An arginine stands out from a helix of the target, an NB-ARC domain-containing protein from Deinococcus, offering a charge for acidic side chains and a long stem for aromatic rings. Beside it stretches a surface rich in leucine and proline.

Target sequence: MTDFRSHRIPGHLPLRPHALVGREPLLLTASRLLRDRRVRLLTLRGPGGIGKTRLALEIAYRLSPEFERGAVWVNLAELRDPSEVAPAVAQALGVPSEDSTDLLTRLGPGSLLLVLDNFEHLAPAASDVAALTAGAPNLRVLVTSRTALHVRGEQEFPVGPLPLPAPNEPLLASPAVQLLSRARRRLIRTSA

The starting design is a 63-residue minibinder with five strands: DELSLKKYEDDDFYEFEYKHGKKVYEIFAFPNRDADGEVKSYYLLYYVDDKWYNMTIKIEDDQ

This is the structural model for those sequences.
Amino acid sequence: MTDFRSHRIPGHLPLRPHALVGREPLLLTASRLLRDRRVRLLTLRGPGGIGKTRLALEIAYRLSPEFERGAVWVNLAELRDPSEVAPAVAQALGVPSEDSTDLLTRLGPGSLLLVLDNFEHLAPAASDVAALTAGAPNLRVLVTSRTALHVRGEQEFPVGPLPLPAPNEPLLASPAVQLLSRARRRLIRTSA
Amino acid sequence: DELSLKKYEDDDFYEFEYKHGKKVYEIFAFPNRDADGEVKSYYLLYYVDDKWYNMTIKIEDDQ
């Protein structure tokens, strides 16, 4: 039996350790963003050691069943040259390296989640990533990096302590309380 | 009514949009439930003006 394609979970992901604790809102929000048709490139951004790789792994495991070709993990930590990113992606996808200019063609029409772990030292390759997402509409790319890639289509997502709300954000709190209180009342009435 | 309860693989959170002036907030609201399952507060993750923020709001709703 030859290799199985994307419908098997998880075909190309590292083994994950213990459950992710204390990060559920980040996990669920980032996962929802990657399901959104508007977000093709999501960058988990933050300091080293803050848990970006672990969060990316949980997202990938969670979302892999929703992609026809599953999730593919590319560890960039050992690469030294930005020109190595496209070949590494091609290799992870099982694409022959002789003609890596056909990477977009080899992605095919099936949906795919591509995870690029440890991108920060390969910043000149960011435009290659942007080109890939622009040319492959069924591709979603999840990146871990200390800094943003600064490319079109990038949605940044901070991993770590978020900024405190601005003082005038109480205006949001009152409308949010009103909306969420109505949702709660509807649930109570349905159960009565 | 723009508020919707969205569940993805048994997730328990609301997702909604709030507009105020030219600002558009994309909000994810996660309930904090007590031992009886009653919601006492929401933790909000929200996106506005190209930045992410958080806040906790309390729900004082005894009817």

That arginine is Arg32, and the binder initially meets it with Tyr8, Glu15 and Phe28. The binder's strands also cover the target's Pro25 and Leu26, the loop around Leu162 and the helix carrying Leu180. All structures and binding effects described here, however plausible, are computed predictions and have not been measured.

## N54F in strand 5

Variant N54F, modeled against the target, shows a large loss in predicted affinity. In the parent, the best design so far, Asn54 rests against the target's Leu162. With phenylalanine there, the binder cannot be placed reliably, so its new contacts are unknown. A rigid ring may be too bulky beside this target loop, and it lacks the amide's capacity for hydrogen bonding. Asn54 stays.

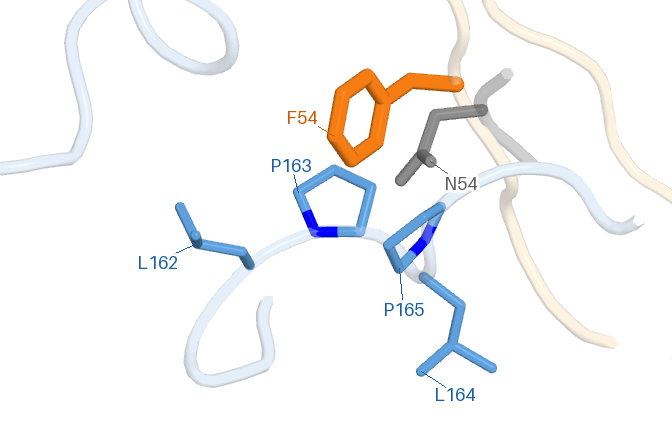
N54F beside target residues Leu162 to Pro165, with the old side chain in gray, the new one in orange and the target's residues in blue. These views use one predicted model apiece and draw its polar contacts as dashes; the text counts only contacts that most of the models share.

## F30Y in strand 3

The F30Y substitution is predicted to reduce affinity sharply. The parent's Phe30 lies against the target's Pro25 and Leu28, while the variant has no dependable bound arrangement. Tyrosine adds only a hydroxyl at the ring's tip, which suggests that the site lacks either room for the extra length or a polar partner at that spot. The parent is kept.

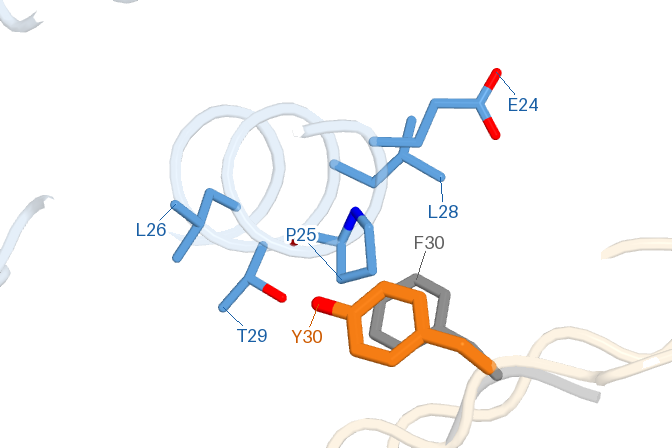
F30Y overlaid on the parent's pose, near target residues Pro25, Leu28 and Thr29.

## F13A in the loop before strand 2

The computed outcome of F13A for engagement of the target is a large loss. The binder's Phe13 covers the target's Leu28, and trimming it to a methyl group leaves the binding mode uncertain. Alanine is probably too short to shield that leucine, so even this loop position appears to supply useful hydrophobic contact. Phe13 is retained.

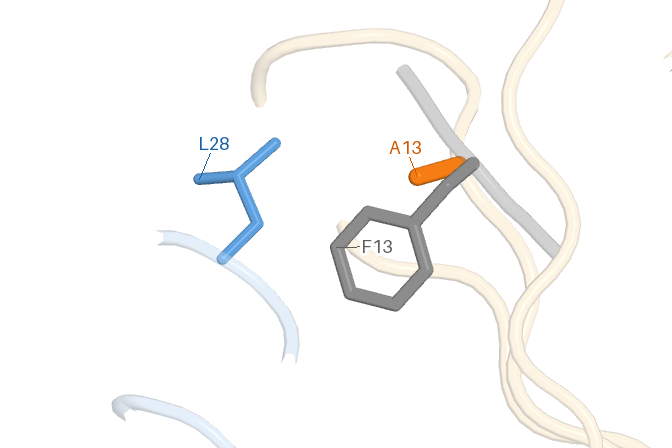
F13A overlaid on the parent's pose, with target residue Leu28.

## L45I in strand 4

For L45I, the prediction is much improved binding relative to the parent. Leu45 contacts the target's Pro25 and Leu26; isoleucine keeps both and also reaches the target's Leu162. On the neighboring strand, the binder's Asn54 gains a main-chain hydrogen bond with the backbone of the target's Pro163.

The two side chains are isomers, but isoleucine branches closer to the backbone and generally favors strands. That shape may seat the sheet better between the target's helix and loop. This variant becomes the parent.

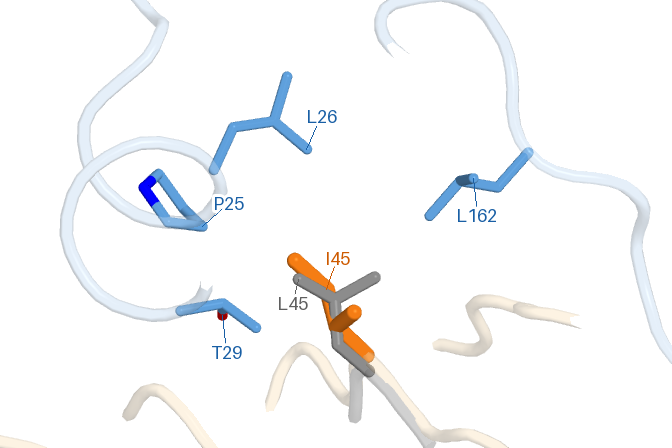
L45I among target residues Pro25, Leu26, Thr29 and Leu162.

## K6R/I45L/M55A/I57L in strands 1, 4 and 5

With K6R/I45L/M55A/I57L applied, binding is expected to be greatly reduced, and no trustworthy complex emerges. In the parent, Lys6 has no lasting target contact, Met55 lies on the target's Pro165 and Leu172, and Ile57 on its Val177. Undoing the favorable Ile45 and removing most of Met55 are both plausible causes, though the effects cannot be separated. None of these substitutions is carried forward.

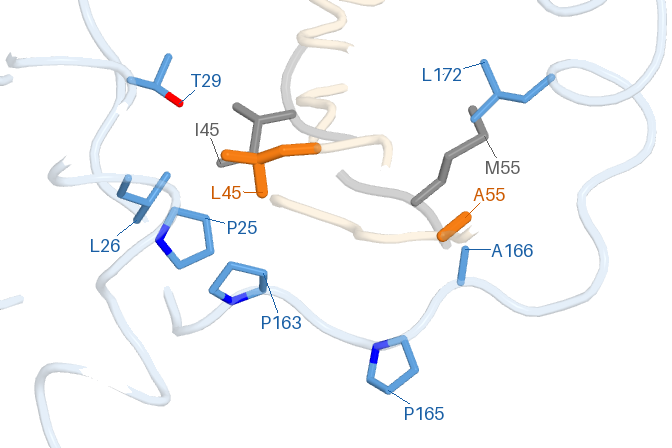
I45L and M55A, with target residues including Pro25, Leu26, Pro165 and Leu172.

## F16L/F30H/V39I/Y47K across the sheet and a loop

What is modeled here is F16L/F30H/V39I/Y47K, and it appears to enhance binding. In strand 2, Leu16 keeps phenylalanine's contacts with the target's Ala176 and Leu180 but gives up Val177. His30 still lies against the target's Pro25 and Leu28 and adds a hydrogen bond to Thr29. Unlike tyrosine, histidine offers polarity within a compact ring, which may be why it fits.

Where Val39 had no stable contact, the binder's Ile39 leans on the target's Arg184 and hydrogen-bonds to it through the backbone. Lys47 turns tyrosine's glancing contact with the target's Gln155 into a hydrogen bond. No single substitution can claim the gain, and all four pass into the new parent.

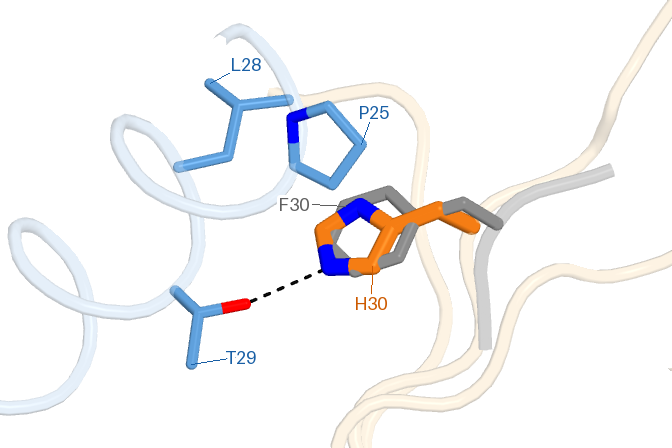
F30H with target residues Pro25, Leu28 and Thr29.

## Y25R in strand 3

Variant Y25R gives a large loss in computed affinity. The parent's Tyr25 hydrogen-bonds to the target's Glu169 and lies against both that residue and Leu171. Arginine could in principle pair with the glutamate, yet the variant finds no convincing placement. The likely lesson is that an opposite charge cannot replace a ring that provides both a flat surface and a well-positioned hydroxyl. Tyr25 stays.

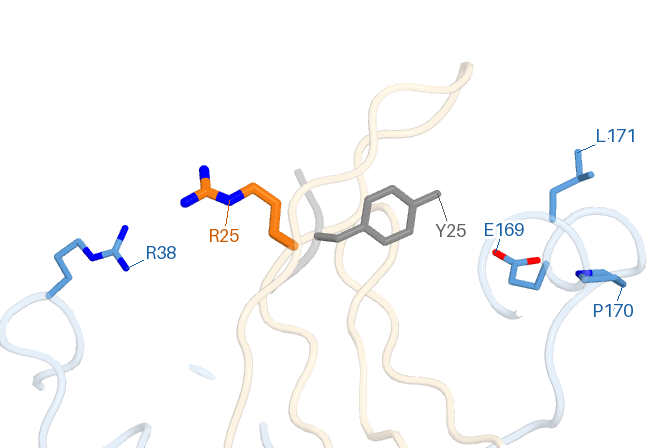
Y25R with target residues Arg38, Glu169, Pro170 and Leu171.

## D61Q near the C-terminus

The D61Q substitution is roughly neutral for predicted affinity. Asp61 forms a salt bridge with the target's Arg184, whereas glutamine makes no persistent contact. The binder also loses Glu15's salt bridge to Arg32 and Ile39's contact with Arg184, while its Glu60 settles against the target's Ser181. These charge pairs may be worth little, or the new contact may offset them. The parent is unchanged.

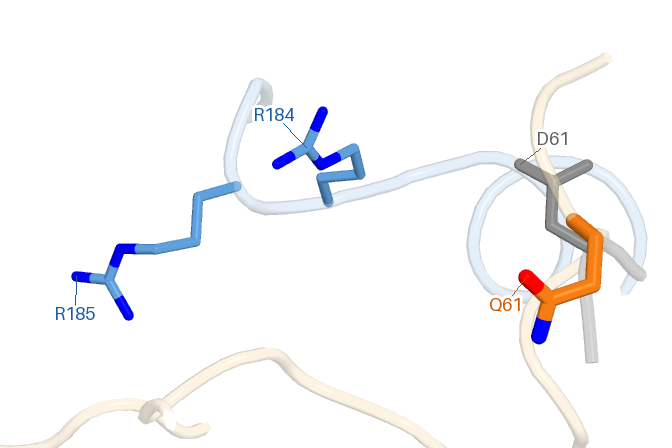
D61Q beside target residues Arg184 and Arg185.

## L5I/E15T/Y25S/K58R across the sheet

The modeled outcome of L5I/E15T/Y25S/K58R is a large loss of binding. The binder shifts on the target. Ile5 sits more fully on the target's Leu179 than leucine did, but Thr15 loses the salt bridge to Arg32, Ser25 lets go of Glu169 and Leu171, and Arg58 lacks lysine's faint contact with Ser181. The binder's Leu3 and Tyr18 also leave the target's Ala176. Given Y25R, removal of the tyrosine is a reasonable suspect, though it is not isolated here. The variant is dropped.

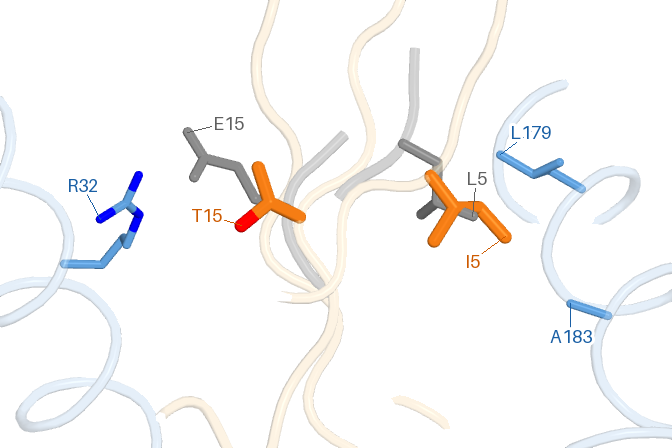
L5I and E15T with target residues Arg32, Leu179 and Ala183.

## K40W in strand 4

For K40W, predicted binding is about unchanged relative to the parent. Lys40 sits near the target's Arg184, and tryptophan removes that meeting of positive charges. However, the ring finds no regular partner, and the binder's Ile45 loses a contact with the target's Phe157. Any relief of repulsion seems small or is canceled out, and Lys40 remains.

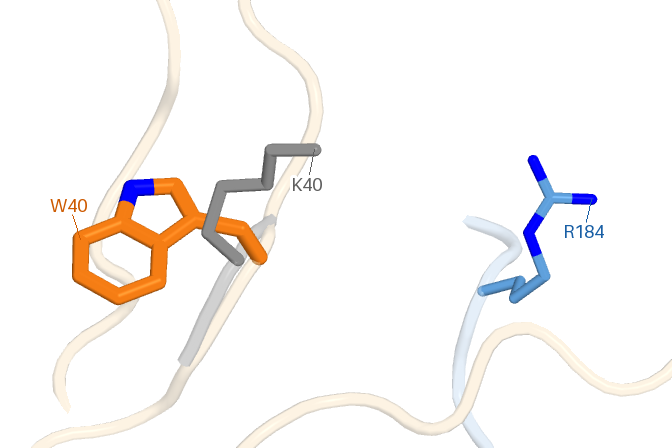
K40W next to target residue Arg184.

## N54Q in strand 5

With N54Q applied, binding is predicted to be enhanced. In this parent, Asn54 rests on the target's Leu162 and hydrogen-bonds to the backbone of Leu162 and Pro163. Glutamine gives up the side-chain bond to Pro163, keeps the other interactions, including the main-chain pairing, and extends to the target's Leu164.

Elsewhere, the binder's Glu15 parts from Arg32, and its Ile39 and Lys40 from Arg184. The extra methylene probably adds nonpolar contact while preserving the flexible amide that phenylalanine lacked. This variant becomes the parent.

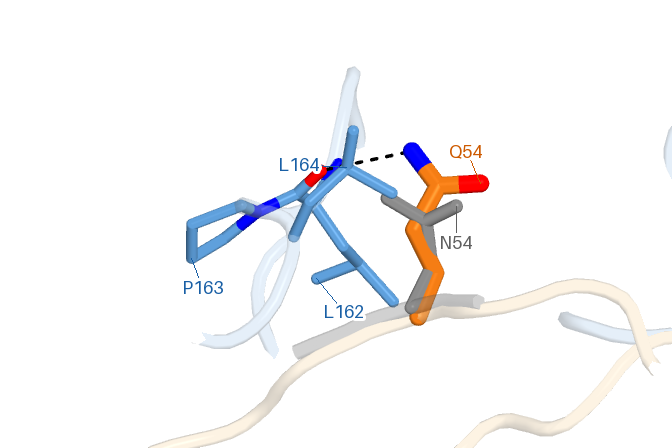
N54Q along target residues Leu162, Pro163 and Leu164.

## Y18M/L44M/K47Q/K58Y in strands 2, 4 and 5

Modeled together, Y18M/L44M/K47Q/K58Y appear to impair binding. Tyr18 spans the target's Ser174, Pro175 and Ala176; methionine keeps only Ser174 of these and picks up Leu171. Met44 retains leucine's contact with the target's Leu180 and also reaches Leu171. Gln47 merely grazes the target's Gln155, losing lysine's hydrogen bond, and Tyr58 loses a light touch on Ser181. The new contacts, including a restored salt bridge from the binder's Glu15 to Arg32, apparently fail to compensate. The parent stands.

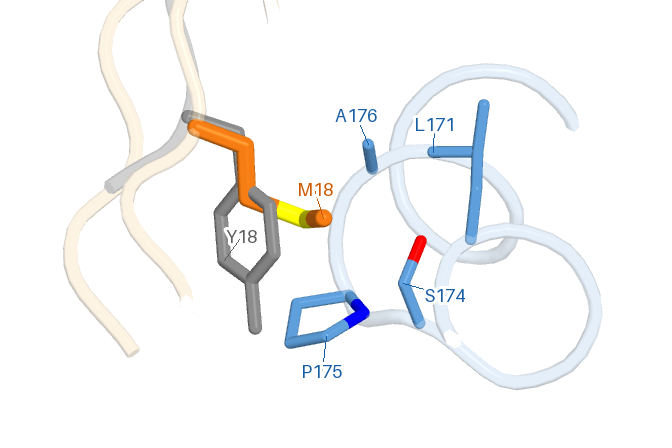
Y18M with target residues Leu171, Ser174, Pro175 and Ala176.

## E2S in strand 1

Variant E2S shows essentially no change in predicted affinity. Neither glutamate nor serine engages the target consistently, as fits a position outside the interface. Glu2 is kept.

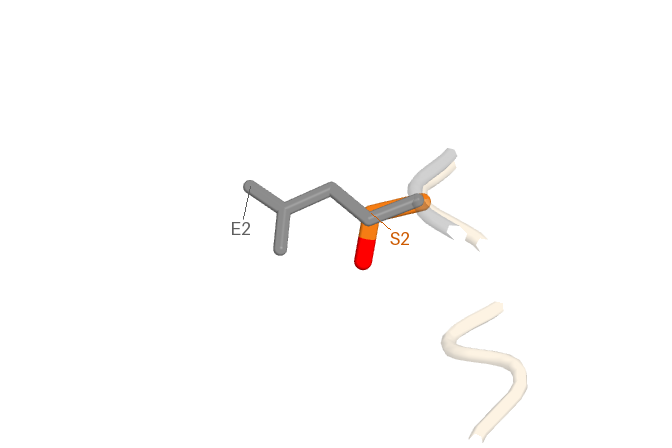
E2S, with no target residue near enough to be drawn.

## L5I/D10Q/M55Y/I59F toward both ends of the chain

The L5I/D10Q/M55Y/I59F substitutions greatly reduce computed affinity. Ile5 trades the target's Thr190 for Leu179, and Gln10 loses aspartate's marginal contact with Arg35. Tyr55 keeps methionine's contacts with the target's Pro165 and Leu172 but not Leu171, while Phe59 touches Ser181 and Arg184 as isoleucine did.

The binder's Asp11 also loses its salt bridge to Arg35, and its Leu44 and Ile57 come away from Leu180 and Ser181, respectively, despite new contacts around the target's Leu179. Bulkier rings may disturb the seating of the sheet, but the cause is unresolved. The parent is retained.

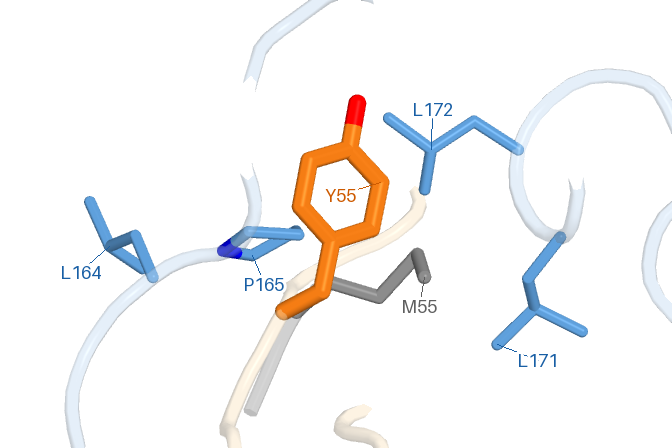
M55Y among target residues Leu164, Pro165, Leu171 and Leu172.

## L5F/Y42H/K47M/Y53H in strands 1, 4 and 5

The predicted outcome of L5F/Y42H/K47M/Y53H is a large loss of binding. The binder moves, and Phe5 loses leucine's contact with the target's Thr190. His42 and His53 make no sustained contact where the tyrosines covered the target's Leu180 and Ala183, and Pro163, respectively. Met47 exchanges the hydrogen bond to the target's Gln155 for contact with Pro158. Smaller, more polar rings may suit these nonpolar patches poorly, though no substitution is tested alone. The variant is set aside.

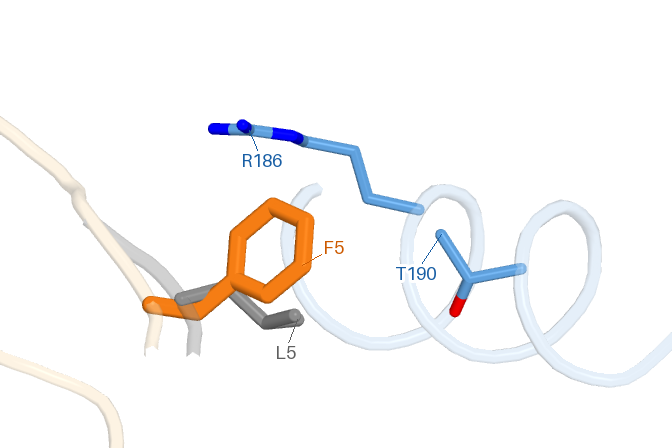
L5F with target residues Arg186 and Thr190, the parent overlaid on the variant's pose.

## The resulting design and the target's preferences

The best design overall carries F16L/F30H/V39I/L45I/Y47K/N54Q and is predicted to bind far better than the starting design, with a confidently modeled interface.

Its sequence: DELSLKKYEDDDFYELEYKHGKKVYEIFAHPNRDADGEIKSYYLIYKVDDKWYQMTIKIEDDQ

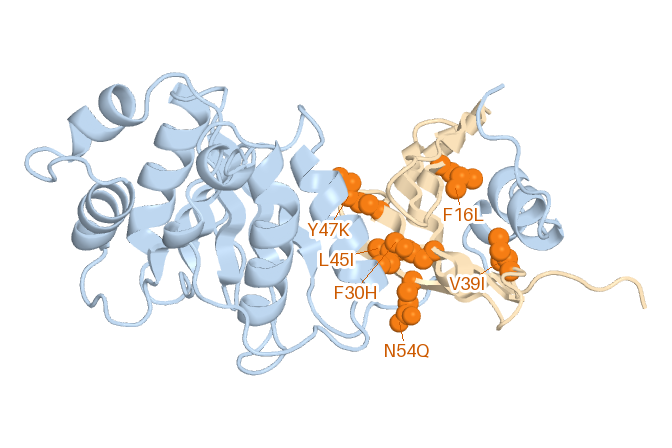
The final complex, with the target in pale blue, the binder in pale orange and side chains that differ from the start as orange spheres.

The predictions favor a largely hydrophobic sheet with well-placed polar groups. The clearest gains come from small changes of shape: a beta-branched Ile45 reaching the target's Pro25, Leu26 and Leu162, and a longer amide, Gln54, along the Leu162 to Leu164 loop. Single substitutions also support keeping the binder's Phe13 over Leu28 and its Tyr25 against Glu169 and Leu171. Binder position 30 accommodates phenylalanine or histidine, the latter bonding to the target's Thr29.

With less certainty, because they change only in groups, the predictions favor Tyr18, Tyr42, Tyr53 and Met55 on the target's mostly nonpolar patches, and Lys47 at its Gln155. The binder's Phe28 and Trp52 cover the target's Thr29 and Leu33, and its Asp11 pairs with Arg32 and Arg35, but these positions are untested.

The substitutions to avoid in the binder are phenylalanine at 54, tyrosine at 30 and removal of the ring at 13 or 25. Removing the charge at 2, 40 or 61 makes little predicted difference, so the models favor attention to side-chain fit at the center of the interface over charge at its edge.